The starting design was an 86-residue helical minibinder, modelled against a YhcH/YjgK/YiaL family protein from Coriobacteriales.

Target sequence: MIYDGMAGVERYGGLYRGFDVLIDWLGKNDYRALEAGRHEILGDRVFALAQDATTRRRGDAHYEAHRRYMDLQVDVEGYEAFLVTPGATEPLSPYDEGADKQYLDVAVGNDDEFGGELGHGRFALFVVGEPHMPNLAPAGMEPGPIRKVCFKILADELWD

Starting binder sequence: NDDDDDGTGTPKERLKRRLRRAAMSLVRMVDFIENPGDPDADRRLREAVDPEIYEIVLRLREAGDPRVVRTLNKIIQALMRLEAAL

Predicted complex (target, then binder):
Amino acid sequence: MIYDGMAGVERYGGLYRGFDVLIDWLGKNDYRALEAGRHEILGDRVFALAQDATTRRRGDAHYEAHRRYMDLQVDVEGYEAFLVTPGATEPLSPYDEGADKQYLDVAVGNDDEFGGELGHGRFALFVVGEPHMPNLAPAGMEPGPIRKVCFKILADELWD
Amino acid sequence: NDDDDDGTGTPKERLKRRLRRAAMSLVRMVDFIENPGDPDADRRLREAVDPEIYEIVLRLREAGDPRVVRTLNKIIQALMRLEAAL
Repeated sequence: MIYDGMAGVERYGGLYRGFDVLIDWLGKNDYRALEAGRHEILGDRVFALAQDATTRRRGDAHYEAHRRYMDLQVDVEGYEAFLVTPGATEPLSPYDEGADKQYLDVAVGNDDEFGGELGHGRFALFVVGEPHMPNLAPAGMEPGPIRKVCFKILADELWD
Repeated sequence: NDDDDDGTGTPKERLKRRLRRAAMSLVRMVDFIENPGDPDADRRLREAVDPEIYEIVLRLREAGDPRVVRTLNKIIQALMRLEAAL
């Protein structure tokens, strides 16, 4: 995972082919102006999902992971929390190839959960295979509305 | 394996595929409920269930009861545990 301010995205140039495309696009376009829906940046390799969502309590949420795309998540309005785990997980669902998504739970004995807040002009990049739980209500806040963008970045090994 | 169900395989293998397909339909219900306004989540649910079931799930989403998603996740987990035990 990478967790940083949007103003700092240029630090990560050269890490991933699709991230370089996104960094260039961000220098020329305003992600905050995207209407809800899917927006192509480079065909199916790099695109944005602009979303209206509602934050959840942790007990109502679940981990997810992707096999083809990385997620770069950033909020336009409102605040959310996220969790990641470097520890073992168990499938909660089959992998959905059409959504590139599988739900996961932490394995028995996995206490290694870490997180942060989004909003404040911050992003989180979740890599392929990384279990993550976004859309949580931040500590001390009730569940509420957010506007966010999830950028999907195709993994380098699938590029060609 | 969540590939096509072409009716092949042993009875146990066919049962495992049916359990996975049932779990997948419920996953698409959860995805639909959690992502209002996402046309891909909507389309995936419409492809997975009959129109009568779609309308029931839509009413459940509109009601906003968090117990619905919580219960669906428990059922998905139970199906996957049964599939793994075969």

The binder sat on the target mainly through helices 1 and 4. In helix 1, Ala23 and Met24 lay against the target's loop at Pro94, and Val27 and Val30 against the target's Tyr103. Binder residues Arg28, Asp31 and Glu34 formed salt bridges with the target's Asp96, Lys101 and Arg56, respectively. From helix 4, Ile76, Gln77 and Met80 covered the target's Leu92 to Pro94, while Arg70 paired with the target's Asp60. Arg44, in helix 2, rested on the target's Gly98 and Ala99.

All structures and binding changes here are computational predictions, not experimental observations. Each variant was made from, and compared with, the best design up to that point, called the parent.

## Variant 1: D2N/E34A

D2N/E34A was predicted to bind worse than the starting design. Binder Glu34 had made a salt bridge to the target's Arg56 and a hydrogen bond to its His62. Alanine can do neither, and the variant could not be placed reliably. Asp2, in the binder's N-terminal loop, had no lasting contact, so losing Glu34 was the likelier cause, though the edits were not separated.

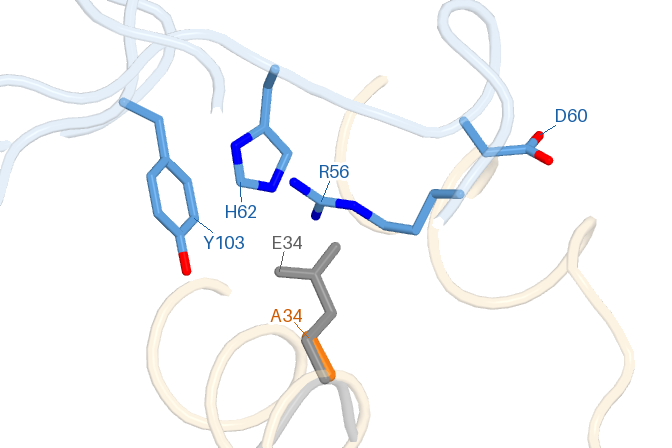
E34A laid onto the parent's pose, with the old side chain in gray, the new one in orange, and target residues Arg56, Asp60, His62 and Tyr103 in blue. The close-ups each come from a single predicted structure, whose polar contacts are dashed; only those that persist from model to model count as bonds in the text.

## Variant 2: V69P

By the model, V69P made binding less likely. Val69, in binder helix 4, had only grazed the target's Asp60, yet with proline the pose became uncertain. Proline lacks the backbone NH that helices use for hydrogen bonding, so it may have disturbed the helix next to Arg70 and its salt bridge.

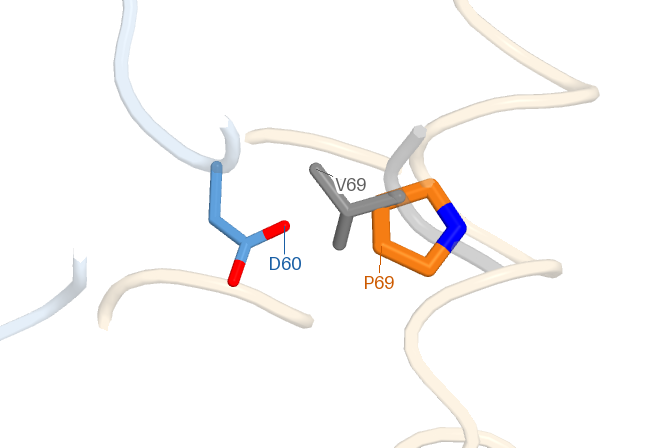
V69P beside the target's Asp60.

## Variant 3: L58R/R61Q

L58R/R61Q was predicted to bind better and became the parent. Both positions lie in binder helix 3, and neither held a persistent target contact before or after. Elsewhere, binder Pro66, in helix 4, came to rest against the target's Asp60. The effect was presumably indirect, and the contacts did not reveal which edit was responsible.

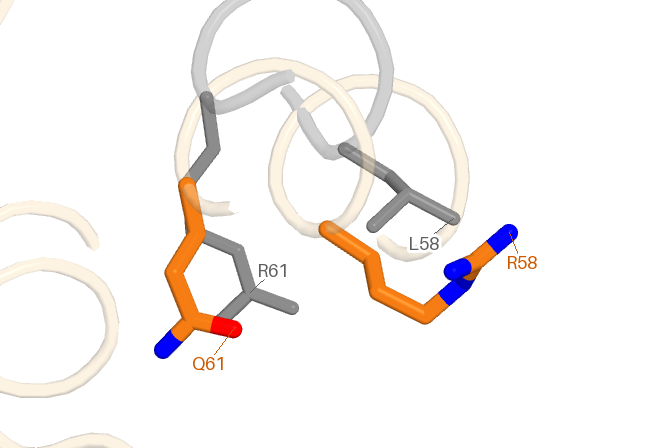
L58R and R61Q, with no target residue near enough to be drawn.

## Variant 4: R44Y

With R44Y, the model found binding far less likely. Arg44 had reached from binder helix 2 to lie against the target's Ala99, and the tyrosine variant had no dependable placement. A long, flexible, positive side chain may suit this spot near the target's acidic Asp96 better than a rigid ring, although the modest contact alone did not explain so large a loss.

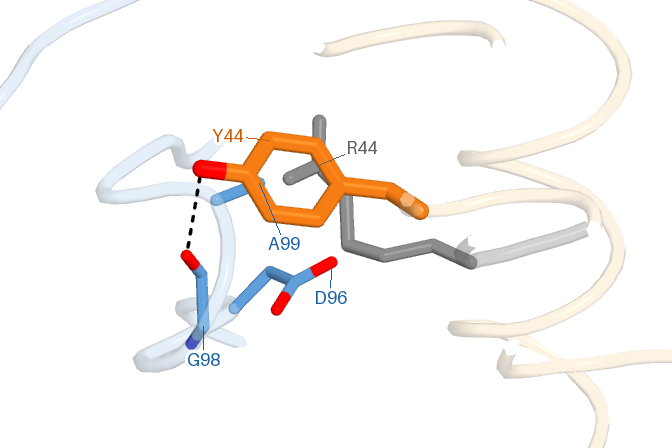
R44Y near the target's Asp96, Gly98 and Ala99.

## Variant 5: D31S/E34I

D31S/E34I was predicted to bind much worse. In helix 1 of the parent, Asp31 had paired with the target's Lys101 and made a backbone hydrogen bond with its Tyr103, while Glu34 engaged the target's Arg56 and His62. Serine and isoleucine are uncharged, so neither salt bridge could survive, which plausibly explains why the model settled on no clear arrangement.

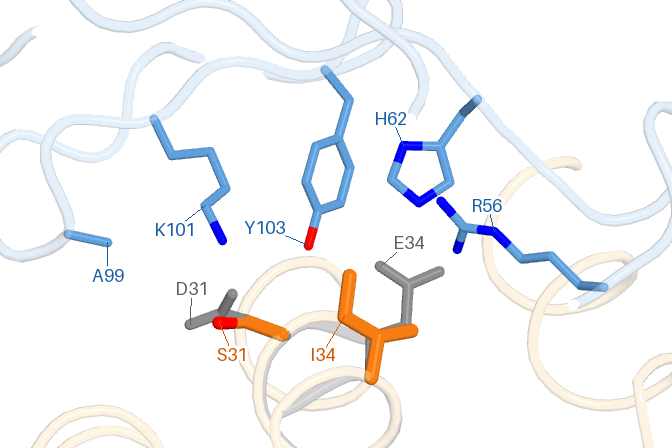
D31S/E34I laid onto the parent's pose, among the target's Arg56, His62, Ala99, Lys101 and Tyr103.

## Variant 6: D40S

The D40S variant was less likely to bind, by the model. Asp40, in binder helix 2, had brushed the target's Arg38; serine made no regular contact, and binder Glu34 also lost its close fit against the target's His62. Opposite charges attract even without a salt bridge, so this peripheral aspartate may have contributed more than its light touch suggested.

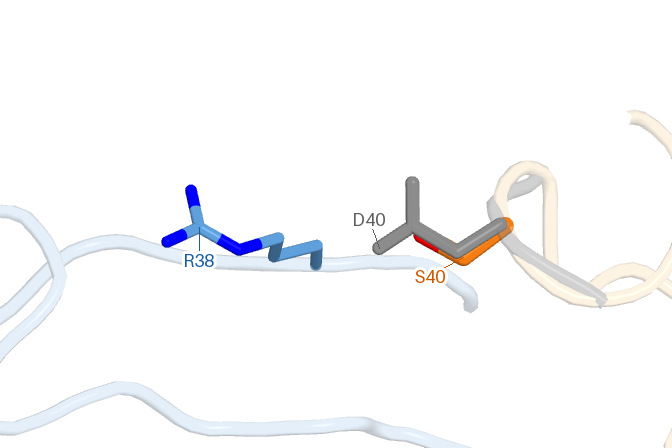
D40S and the target's Arg38.

## Variant 7: E34L

Predicted binding fell sharply with E34L. Leucine resembles glutamate in size, but it can neither pair with the target's Arg56 nor hydrogen-bond to its His62, and the binding pose was no longer well defined. As a lone edit, this showed that position 34 mattered in itself, and suggested that the site needed the carboxylate rather than bulk.

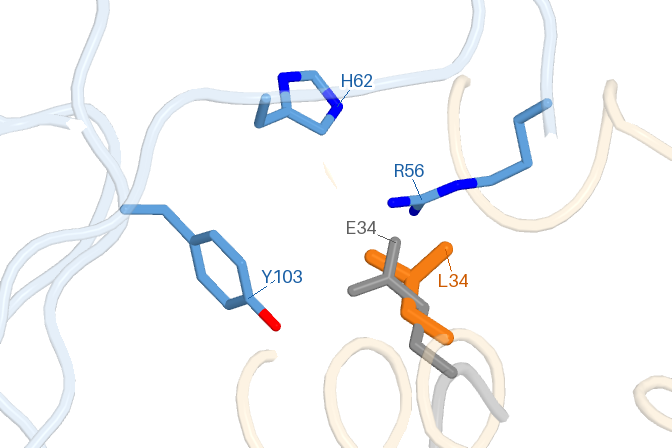
E34L facing the target's Arg56, His62 and Tyr103.

## Variant 8: R28G/D31P

R28G/D31P was far less likely to bind, according to the model. Binder Arg28 and Asp31 had formed complementary salt bridges with the target's Asp96 and Lys101, and without them no trustworthy complex emerged. Glycine and proline are also poor helix formers, so lost charges and a weakened helix 1 could both have contributed.

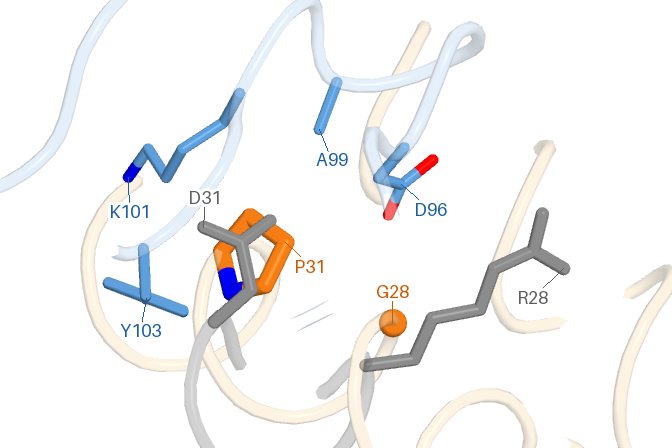
R28G/D31P opposite the target's Asp96, Ala99, Lys101 and Tyr103.

## Variant 9: E34W/R44E

E34W/R44E was predicted to bind far worse. Tryptophan put a large neutral ring where binder Glu34 had met the target's Arg56 and His62, and glutamate reversed the charge of binder Arg44 beside the target's Ala99. The variant's position on the target was left unresolved. Each site had already proved sensitive to a single edit, so either change might have sufficed.

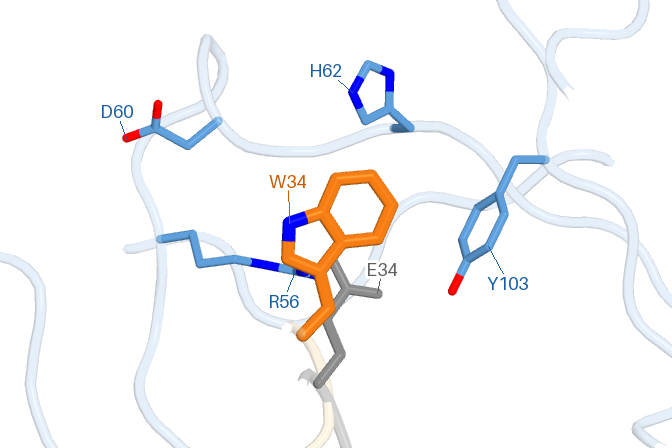
E34W beside the target's Arg56, Asp60, His62 and Tyr103.

## Variant 10: D2L/N73Q

The model judged D2L/N73Q more likely to bind, and it replaced the parent. Asn73, in binder helix 4, had lightly touched the target's His62 and Tyr103. The longer glutamine kept those slight contacts and also reached the target's Leu92. Binder position 2 still made no stable contact. Extra reach at 73 is a reasonable explanation, but the pair of edits left the credit uncertain.

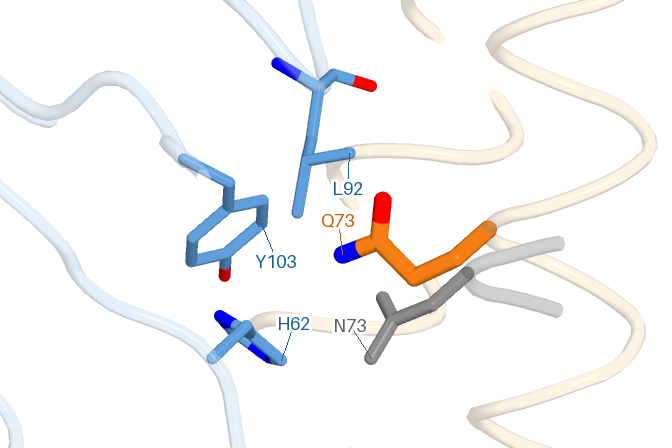
N73Q among the target's His62, Leu92 and Tyr103.

## Variant 11: V27R/R70E

For V27R/R70E, predicted binding was much worse. Val27, in binder helix 1, had sat against the target's Tyr103, where a long, charged arginine may have been hard to accommodate. In helix 4, Arg70 had formed a salt bridge with the target's Asp60, which glutamate would be expected to repel. No reliable pose remained to distinguish these effects.

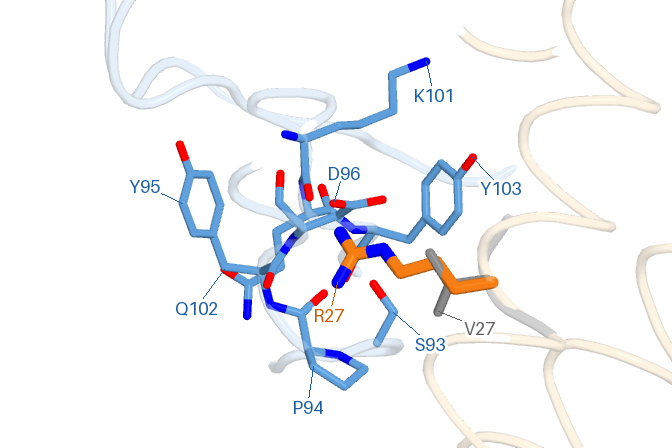
V27R laid onto the parent's pose, near the target's Ser93 to Asp96 and Lys101 to Tyr103.

## Variant 12: D31A/N35H

D31A/N35H made binding much less likely, by the model. Alanine removed the charge with which binder Asp31 had held the target's Lys101. Asn35, in the loop after helix 1, had hydrogen-bonded to the target's Gln51, a geometry that histidine might not reproduce. The model could not position this variant with confidence. As in variants 5 and 8, Asp31 was changed alongside another contact residue, so its own share remained unknown.

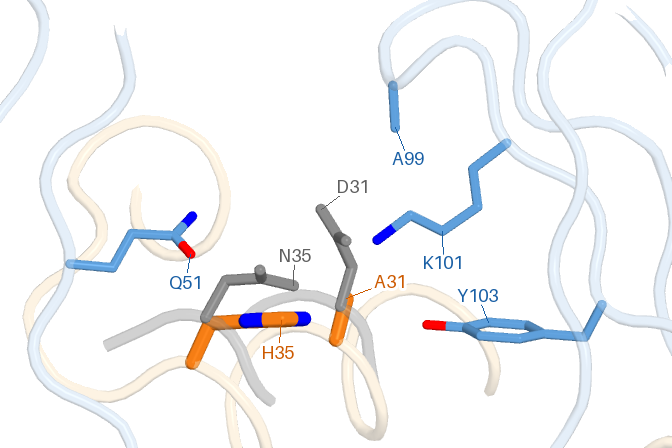
D31A/N35H near the target's Gln51, Ala99, Lys101 and Tyr103.

## Variant 13: Q73L

Q73L was predicted to bind far better and was carried forward as the parent. Where glutamine had only skimmed the target's His62, Leu92 and Tyr103, leucine nestled against them all. Two rings and an aliphatic side chain offer a largely nonpolar surface, which leucine probably covered without the cost of burying a polar amide.

Nearby, binder Gln77 gained a hydrogen bond to the backbone of the target's Pro91, and binder Arg28 lay more closely against the target's Asp96. Binder Glu34 lost its packing with the target's His62 but kept the hydrogen bond.

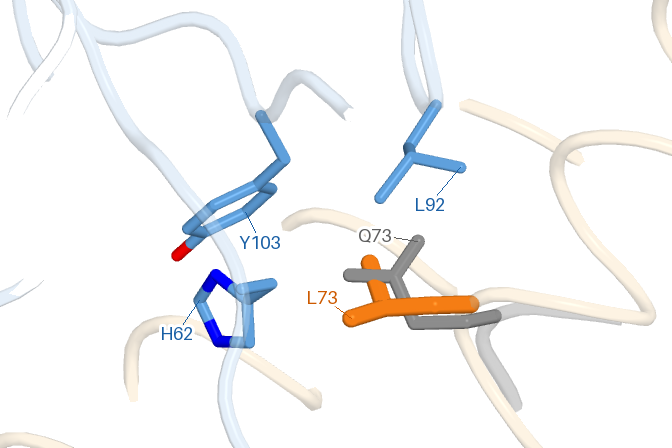
Q73L with the target's His62, Leu92 and Tyr103.

## Variant 14: V27N/P66H

V27N/P66H was predicted to bind worse. In this parent, binder Val27 made only glancing contact with the target's Ser93, Pro94, Asp96 and Tyr103, and asparagine did the same. Histidine at binder position 66 gave up proline's fit against the target's Asp60 and merely grazed its Thr54. Binder Asp31 gained a hydrogen bond to the target's Tyr103, apparently too little to offset the lost packing, the added polarity at 27, or both.

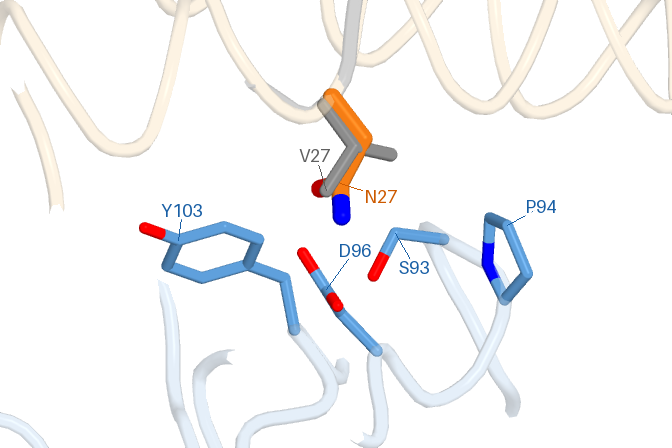
V27N beside the target's Ser93, Pro94, Asp96 and Tyr103.

## Variant 15: R28Q/L73A

The model rated R28Q/L73A far less likely to bind. Glutamine at binder position 28 reduced the salt bridge with the target's Asp96 to a hydrogen bond. Alanine at 73 lost the target's Leu92 and Tyr103 and scarcely reached its His62. Binder Gln77 also lost its hydrogen bond to the target's Pro91, although binder Ala23 settled against the target's Pro94. Both edits weakened a contact, and both may have contributed to the drop.

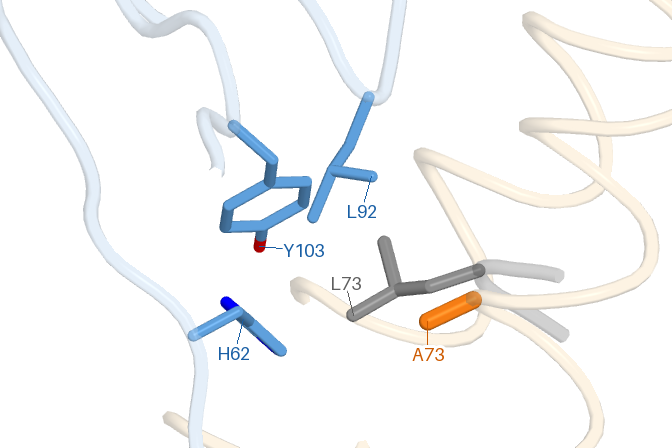
L73A and the target's His62, Leu92 and Tyr103.

## Variant 16: P66R/L73W

P66R/L73W was predicted to bind about as well as the parent, which was retained. Binder Trp73 lay against the target's His62 and Tyr103 but not its Leu92, and binder Arg66 made only faint contact with the target's Asp60.

The pose shifted, perhaps to make room for the ring. Binder Ala23 and Val27 gained packing against the target's Pro94 and Tyr103, while Arg28 and Val30 lost theirs against its Asp96 and Tyr103. Binder Glu34 lost its hydrogen bond to the target's His62, and binder Asp31 approached the like-charged target Asp96. Gains and losses seem to have cancelled.

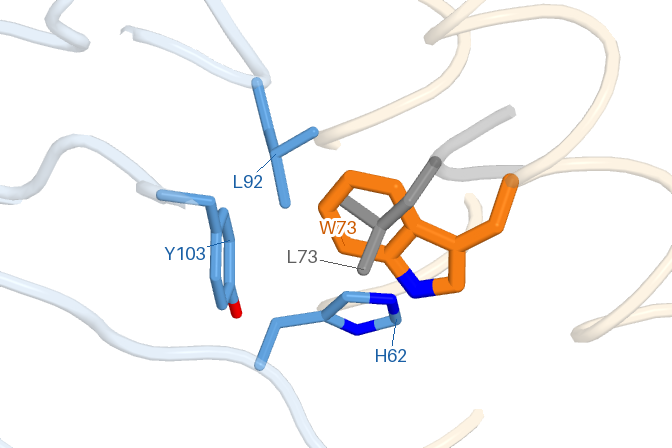
L73W near the target's His62, Leu92 and Tyr103.

## The best design and what the target favors

The best design was variant 13, which differed from the start by D2L/L58R/R61Q/N73L. It was predicted to bind far better than the starting design, and its interface was modelled with confidence.

Final binder sequence: NLDDDDGTGTPKERLKRRLRRAAMSLVRMVDFIENPGDPDADRRLREAVDPEIYEIVRRLQEAGDPRVVRTLLKIIQALMRLEAAL

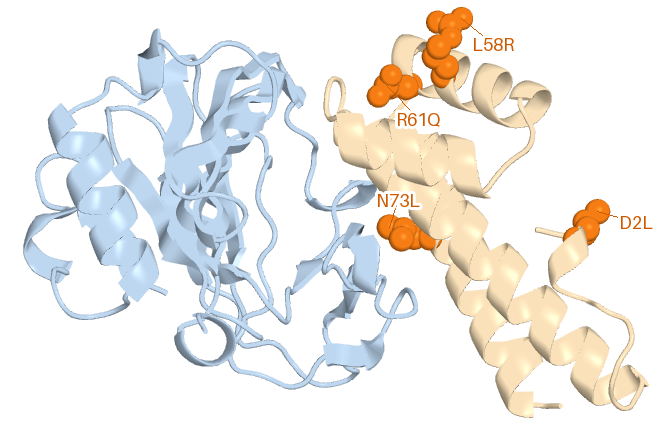
The whole final complex, with the target in pale blue, the binder in pale orange, and side chains that differ from the start as orange spheres.

The predictions favored a nonpolar center bordered by matched charges. Binder position 73 did best with a medium-sized hydrophobic side chain, leucine, filling the space among the target's His62, Leu92 and Tyr103. Glutamine did less well, and variants carrying alanine or tryptophan brought no gain. Around it, binder Val30 covered the target's Tyr103, while Met24, Ile76 and Met80 covered the target's Ser93 and Pro94.

Among the charges, the clearest preference was for glutamate at binder position 34, facing the target's Arg56 and His62. Single edits also favored Arg44 beside the target's Gly98 and Ala99, and Asp40 near its Arg38. Paired edits suggested keeping binder Arg28, Asp31 and Arg70 opposite the target's Asp96, Lys101 and Asp60. Binder Asn35 and Gln77 added hydrogen bonds to the target's Gln51 and Pro91 backbone.

The predictions argued against neutralizing or reversing those charges, against placing proline within the contacting helices and, more tentatively, against polar or charged side chains at binder position 27.